Scientist: How does a binder grip a site where exposed proline, phenylalanine and leucine sit among charged side chains? It has to cover the greasy parts while keeping the polar ones satisfied. The target is a thioredoxin family protein from Halothiobacillus sp.

Its sequence is: MGNGFYPDEWANVELKHLMQGSTLKQQTMDELKAAHPALFVLFGGIHCGVCQVIKPKLETLLSKNFPDIAFVYFDCEQHPDICGQSRVFSLPTIRFFLEGQLSLEKSRVFSLKELAQDIDRLYRLWHQ

The starting nanobody is: EVQLVESGGGLVQAGGSLRLSCVASGITRKLAWVAWYRQPPGNERDWVATIGTRKTSYADSVKGRFTVSRDNAKNTLYLQMNSLEPEDTATYYCWDFGLQIWGQGTLVTVSS

The predicted pose of the binder on its target:
């Protein structure tokens, strides 16, 4: 029998409408954390080659295996305020939040297989 | 071989001005996506401003007082700092998102 994941319940959030002008502040991150009990954020950029490779892989991984985790991508070229205020110093950077609390962070180089294992462990503990 | 070098820091009275420079060496491409950060004594690095390919943005604490600019011919980024306040005292760093390297920093001290 397969996993307990439900792909048709996948929530994939892109914040294009919230990225106008000065919406790139801490309140945007607070709003995301409040709206999504399980939130996965990728910080990247169009000129970050590693970011462009891993973004679609992360989208697929999350949609297939963790349908209740919201995925948000911030392009730091488009949204320098959010990345600056979040103190993002390396690209790519991922941050995984559960109930608004940072549970996992990785930067620059990381294994997607190990990342999936870490997310699975944290997600299952959270559901206990 | 590839380096970012900040310069232009120093001691200045409150209300004064300084212009910082960030020069890239060891590469021929232009710096297209660069940020200024600052590290106050005993604190973490804070974001100051970013100049990118599409958008320039500033931290709220420096808006209206600081201006970033670039000279592509010299491959140099500038941070013009006006109306300096004692809380602007920090080591200032430039950061290039493509290279993902820091410079060594330049110290700015603003006396009251």
């Amino acid at each position: 029998m397969g996993n307990g994941f439900y792909p048709d319940e996948w929530a994939n959030v892109e914040l294009k409408h919230l990225m106008q002008g000065s919406t790139l502040k801490q309140q945007t991150m607070d709003e995301l954390k409040a709206a999504h009990p399980a939130l996965f954020v990728l910080f990247g950029g169009i000129h970050c080659g590693v970011c462009q490779v891993i973004k679609p892989k992360l989208e697929t991984l999350l949609s297939k295996n963790f349908p209740d985790i919201a995925f948000v991508y911030f392009d730091c070229e488009q949204h320098p305020d959010i990345c600056g205020q979040s103190r993002v110093f390396s690209l790519p950077t991922i941050r995984f939040f559960l109930e608004g609390q940072l549970s996992l962070e990785k930067s620059r180089v990381f294994s997607l297989k190990e990342l999936a294992q870490d997310i699975d462990r944290l997600y299952r503990l959270w559901h206990q | 071989e590839v380096q970012l070098v900040e310069s232009g820091g120093g001691l200045v009275q409150a209300g004064g001005s300084l212009r910082l420079s960030c020069v890239a060496s060891g590469i021929t491409r232009k710096l297209a996506w660069v940020a200024w950060y600052r590290q106050p004594p005993g604190n973490e690095r804070d974001w100051v401003a970013t100049i990118g390919t599409r958008k320039t943005s500033y931290a709220d604490s420096v808006k209206g007082r600081f201006t970033v600019s670039r000279d592509n011919a010299k491959n140099t980024l500038y941070l013009q700092m006006n109306s300096l306040e004692p809380e602007d005292t920090a080591t200032y760093y430039c950061w290039d998102f493509g290279l993902q390297i820091w410079g060594q920093g330049t110290l700015v001290t603003v006396s009251s």

Colleague: All the structures and binding effects we discuss are computed, not measured. Numbering runs sequentially along each chain, without an antibody scheme.

Scientist: The binder's T53 hydrogen-bonds to target E77, S57 rests on target P80 and D81, and F97 touches target L91. Does combining T53H, S57R and F97L gain affinity?

Colleague: No, predicted affinity falls sharply. The mutant has no reliable bound structure, and the three mutations can't be judged separately.

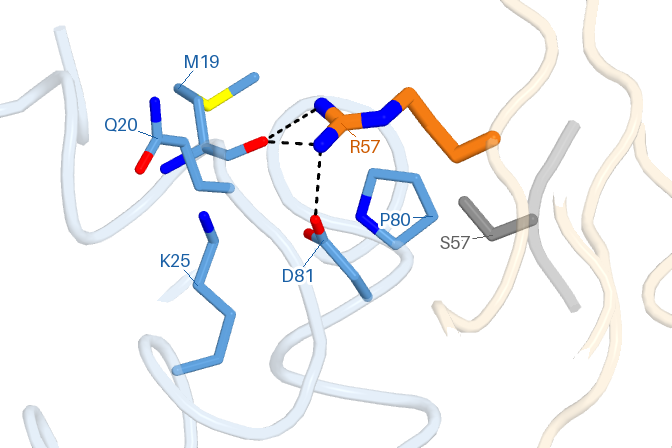
S57R near target M19, Q20, K25, P80 and D81, with the old side chain gray, the new orange and target residues blue. Here and below, any dashes link polar atoms that lie close in one sampled model; the text goes by what most predictions agree on, which may be fewer bonds.

Scientist: T50, in CDR2, lies against target P80. Is T50Y likely to make the binder stickier?

Colleague: No, it's predicted to be far less sticky, with no convincing placement. A tyrosine ring may be too large here.

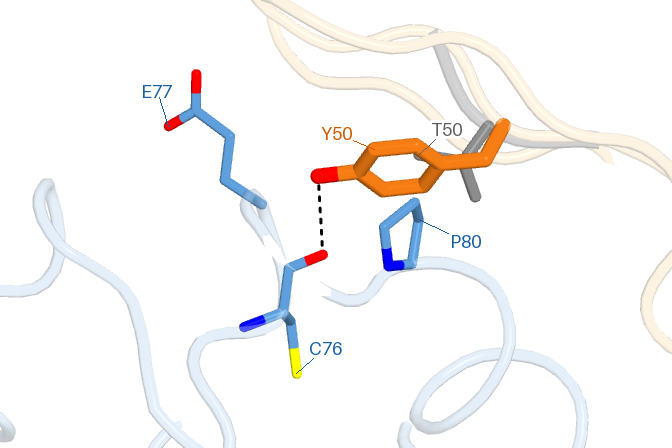
T50Y near target C76, E77 and P80.

Scientist: The binder's Y58, also in CDR2, has no lasting target contact. Does Y58L reduce binding?

Colleague: No, predicted binding holds. Leucine makes no steady contact either, which probably explains the tolerance. Binder K55 gains a hydrogen bond to the backbone of target Q78, but the starting design remains the parent.

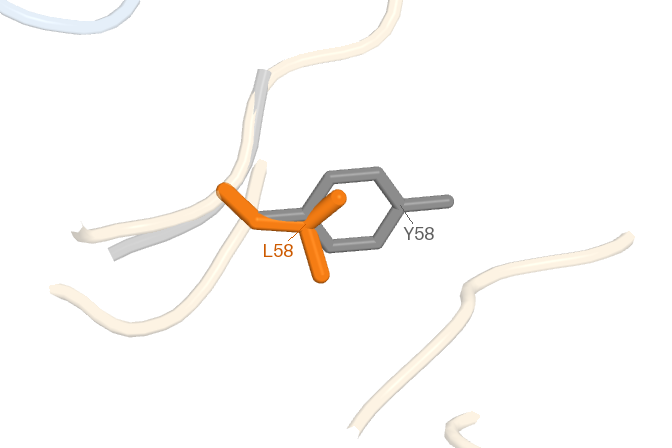
Y58L, with no target residue close enough to draw.

Scientist: In CDR2, R54 touches target Q78, and S57 meets target P80 and D81. Does R54E with S57R reduce affinity?

Colleague: No, computed affinity stays about level, so the parent stays too. E54 only grazes target Q78, which binder K55 now touches, and R57 keeps serine's partners. There is apparently room for a long side chain at 57.

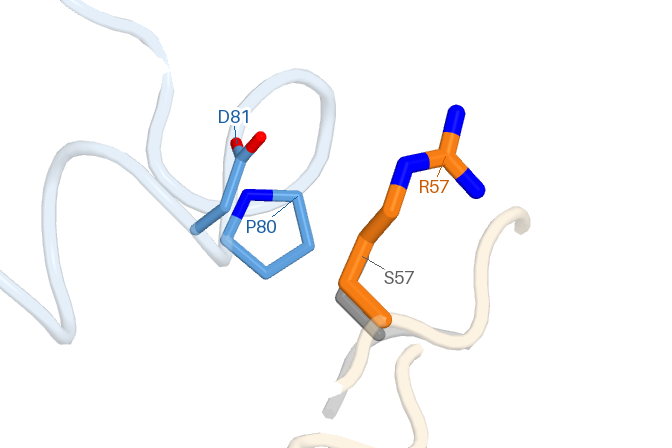
S57R beside target P80 and D81.

Scientist: Back to the threonine on target P80: is T50L something I'd regret ordering?

Colleague: Probably; predicted binding is much worse, and no dependable complex emerges. Like tyrosine, leucine may fit badly in a space that suits threonine.

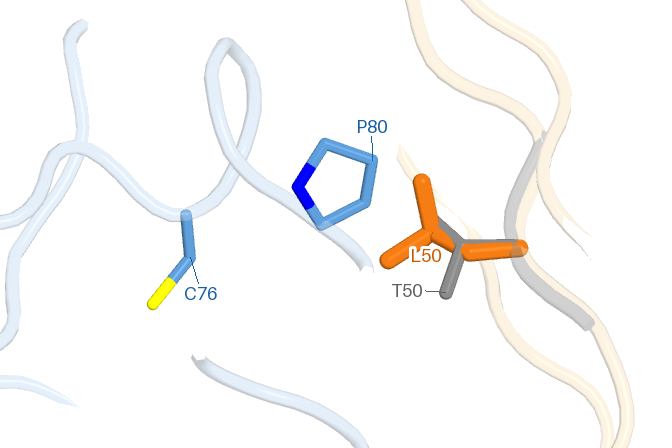
T50L near target C76 and P80.

Scientist: S57T adds a methyl group to the serine against target P80 and D81. Is that a gain-of-affinity mutation?

Colleague: No, modelled affinity drops, and the binder's placement becomes uncertain. Since arginine can fit here, I suspect branching near the backbone more than size.

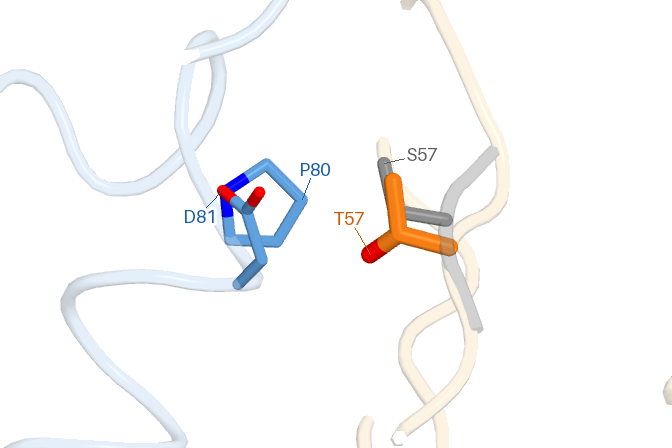
S57T beside target P80 and D81.

Scientist: W33 in CDR1 covers target C76, E77 and L91. In CDR3, F97 touches that same leucine, while Q100 hydrogen-bonds to its backbone and to target R108. Would W33L, F97W and Q100R together make the binder stickier?

Colleague: No, it's expected to be much less sticky, and has no credible bound arrangement. Losing a ring at 33, enlarging one at 97 or putting positive charge near target R108 could each contribute.

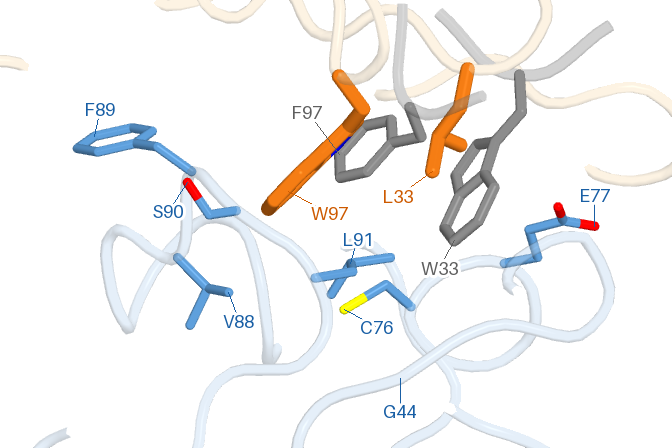
W33L and F97W near target C76, E77, V88, F89 and L91.

Scientist: Binder T50 and S57 both touch target P80, and S57 also meets target D81. Does T50S with S57E reduce binding?

Colleague: Yes, severely in the prediction, leaving no trustworthy structure. Serine may lack a useful methyl group, or glutamate may repel target D81.

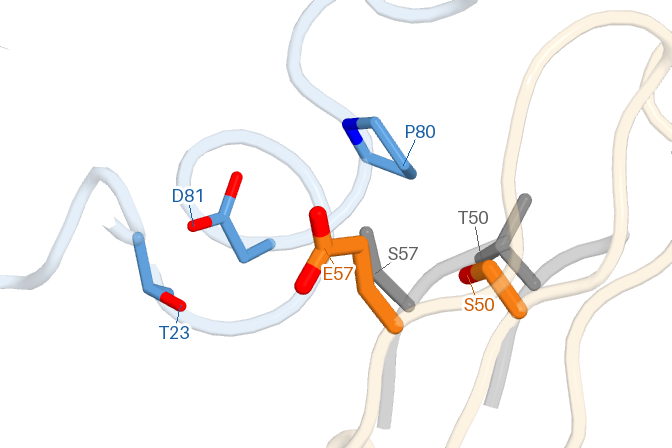
S57E and T50S near target T23, P80 and D81.

Scientist: Binder Q100 lies along target R108, and its side chain hydrogen-bonds to the backbone of target L91. Does Q100M reduce affinity?

Colleague: Yes, predicted affinity falls, and the binding geometry is unresolved. Methionine has similar reach but no amide, so losing that hydrogen bond is a plausible cause.

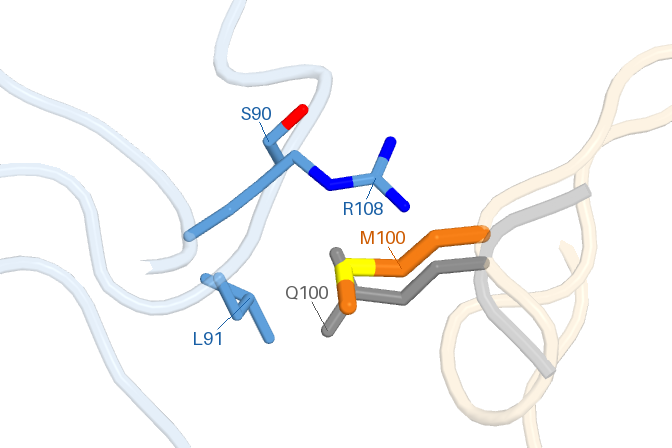
Q100M near target S90, L91 and R108.

Scientist: S57 sits on target P80 and D81, and W95, in CDR3, on target F89. Would I regret ordering S57A with W95L?

Colleague: No, predicted binding improves, and this mutant becomes the parent. Both positions keep their partners, binder K55 hydrogen-bonds to the backbone of target Q78, and binder Q100 reaches target S90. Smaller side chains may let the surfaces settle together, though neither mutation earns the credit alone.

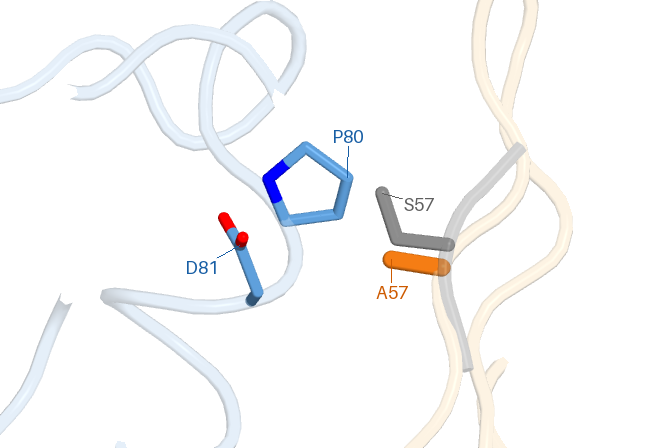
S57A beside target P80 and D81.

Scientist: In this parent, F97 rests against target F89. Is F97Y a gain-of-affinity mutation?

Colleague: Yes, computed affinity improves, and we carry it forward. The ring stays on target F89, and Y97 adds a hydrogen bond to the backbone of target V88. Binder R54 also picks up target Q78. The hydroxyl probably helps by satisfying a polar group beside a greasy contact.

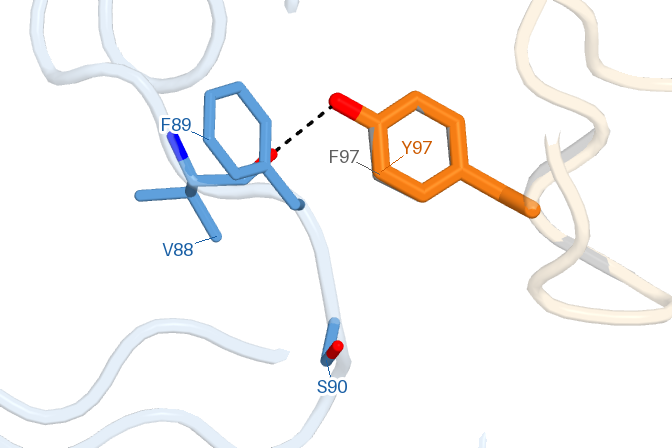
F97Y near target V88, F89 and S90.

Scientist: Binder T53 hydrogen-bonds to target E77, and L95 touches target F89. Is T53N with L95Y likely to be stickier?

Colleague: No, it's predicted to be far less sticky. N53 hardly reaches target E77. Y95 keeps target F89 and hydrogen-bonds to its backbone, but binder Y97 loses both its contacts and R54 leaves target Q78. The ring at 95 may displace Y97, although the lost bond at 53 could matter too.

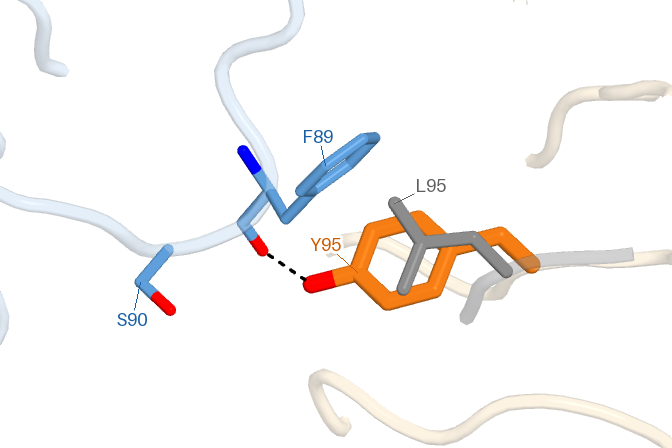
L95Y near target F89 and S90.

Scientist: Binder A57 touches target P80 and D81, while L99 in CDR3 just brushes target R108. Does A57S with L99M reduce binding?

Colleague: No, modelled binding holds, and we keep the parent. S57 touches only target P80, M99 has no stable contact, and binder R54 loses target Q78. Those lost contacts seem to count for little.

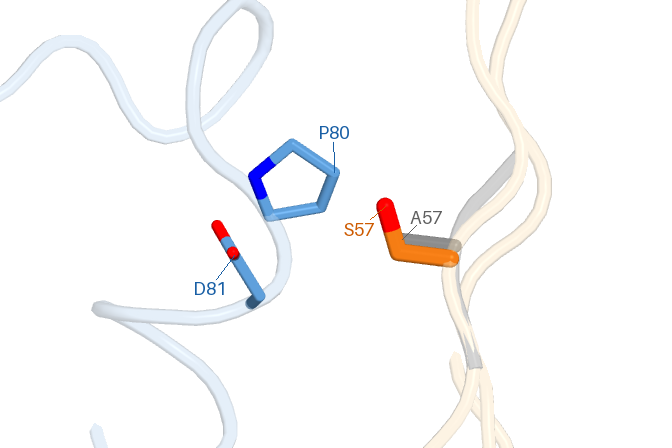
A57S beside target P80 and D81.

Scientist: Binder W33 covers target C76, E77 and L91, and T53 hydrogen-bonds to that glutamate. Binder K55 touches target P80 and hydrogen-bonds to the backbone of target Q78. Do W33F, T53Y and K55V together reduce affinity?

Colleague: No, they raise predicted affinity, giving a new parent. F33 keeps target C76 and E77, Y53 lies against target H47 and E77, and V55 stays on target P80. The hydrogen bonds from binder positions 53, 55 and 97 disappear, as does the contact from R54. Better nonpolar packing may outweigh those losses, but no single mutation is isolated.

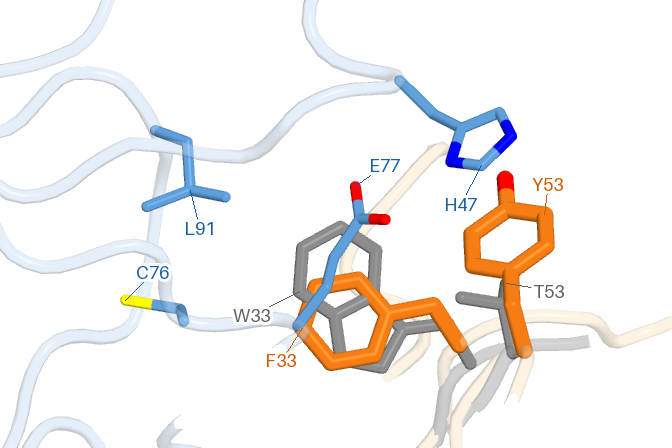
W33F and T53Y near target H47, C76, E77 and L91.

Scientist: Y53 now touches target H47 and E77. Binder Q100 touches target S90 and hydrogen-bonds to target R108 and the L91 backbone. Would I regret ordering Y53H with Q100Y?

Colleague: Probably; predicted binding worsens. H53 keeps target H47 and hydrogen-bonds to E77, and binder Y97 regains its bond to target V88. Y100 lies across target S90, L91 and R108, keeping the bond to L91 but losing both to R108. That loss, or the smaller ring at 53, may be responsible.

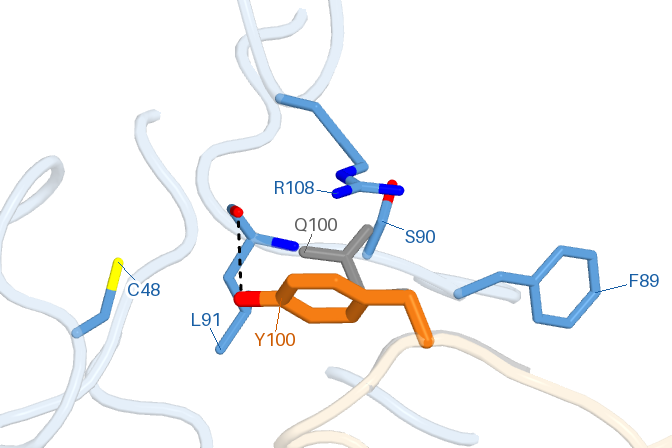
Q100Y near target C48, F89, S90, L91 and R108.

Scientist: With binder Y53 on target H47 and E77, and V55 on target P80, does Y53Q plus V55M gain affinity?

Colleague: No, computed affinity declines. Q53 only skims target H47, while M55 touches target Q78 and P80. Binder A57 gains target D81, and binder E44 loses its packing against target R87. I suspect the missing ring at 53, though methionine may contribute.

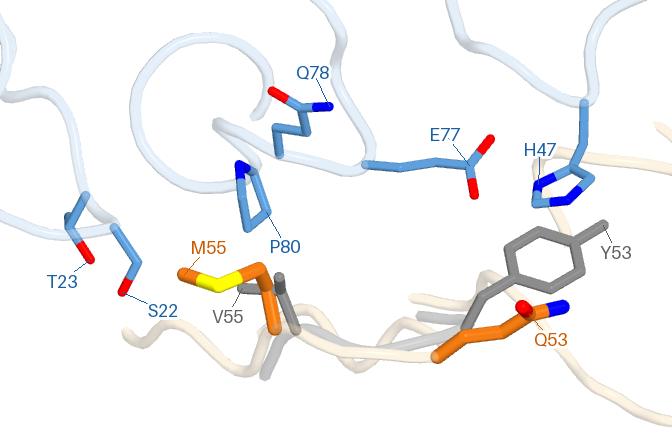
V55M and Y53Q near target H47, E77, Q78 and P80.

Scientist: Which design comes out best overall?

Colleague: The current parent, carrying W33F, T53Y, K55V, S57A, W95L and F97Y. It's predicted to bind far better than the start, with a confidently modelled interface.

Its sequence is: EVQLVESGGGLVQAGGSLRLSCVASGITRKLAFVAWYRQPPGNERDWVATIGYRVTAYADSVKGRFTVSRDNAKNTLYLQMNSLEPEDTATYYCLDYGLQIWGQGTLVTVSS

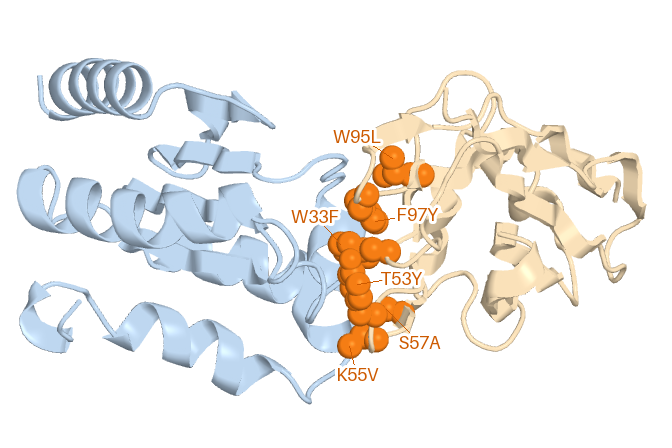
The final complex, with the target pale blue, the binder pale orange and side chains that differ from the start as orange spheres.

Scientist: So what does this target want from a binder?

Colleague: The predictions favor covering two nonpolar patches. Target F89 takes binder Y37, L95, Y97 and W102, with tyrosine preferred over phenylalanine at 97. Target P80 takes binder W47 and the compact T50, V55 and A57. Nearby, aromatic rings at binder 33 and 53 cover target C76, E77 and H47, though their support comes from combined mutations.

Polar partners complete the modelled interface. Binder Q100 hydrogen-bonds to target L91 and R108. The framework acids E44 and D46 pair with target R87, and binder D60 with target K25, although no mutant tests those salt bridges.

The predictions argue against leucine or tyrosine at 50, threonine at 57 and methionine at 100, and more tentatively against tyrosine at 95 beside Y97. They seem to favor an added hydrogen bond when the surrounding contacts survive.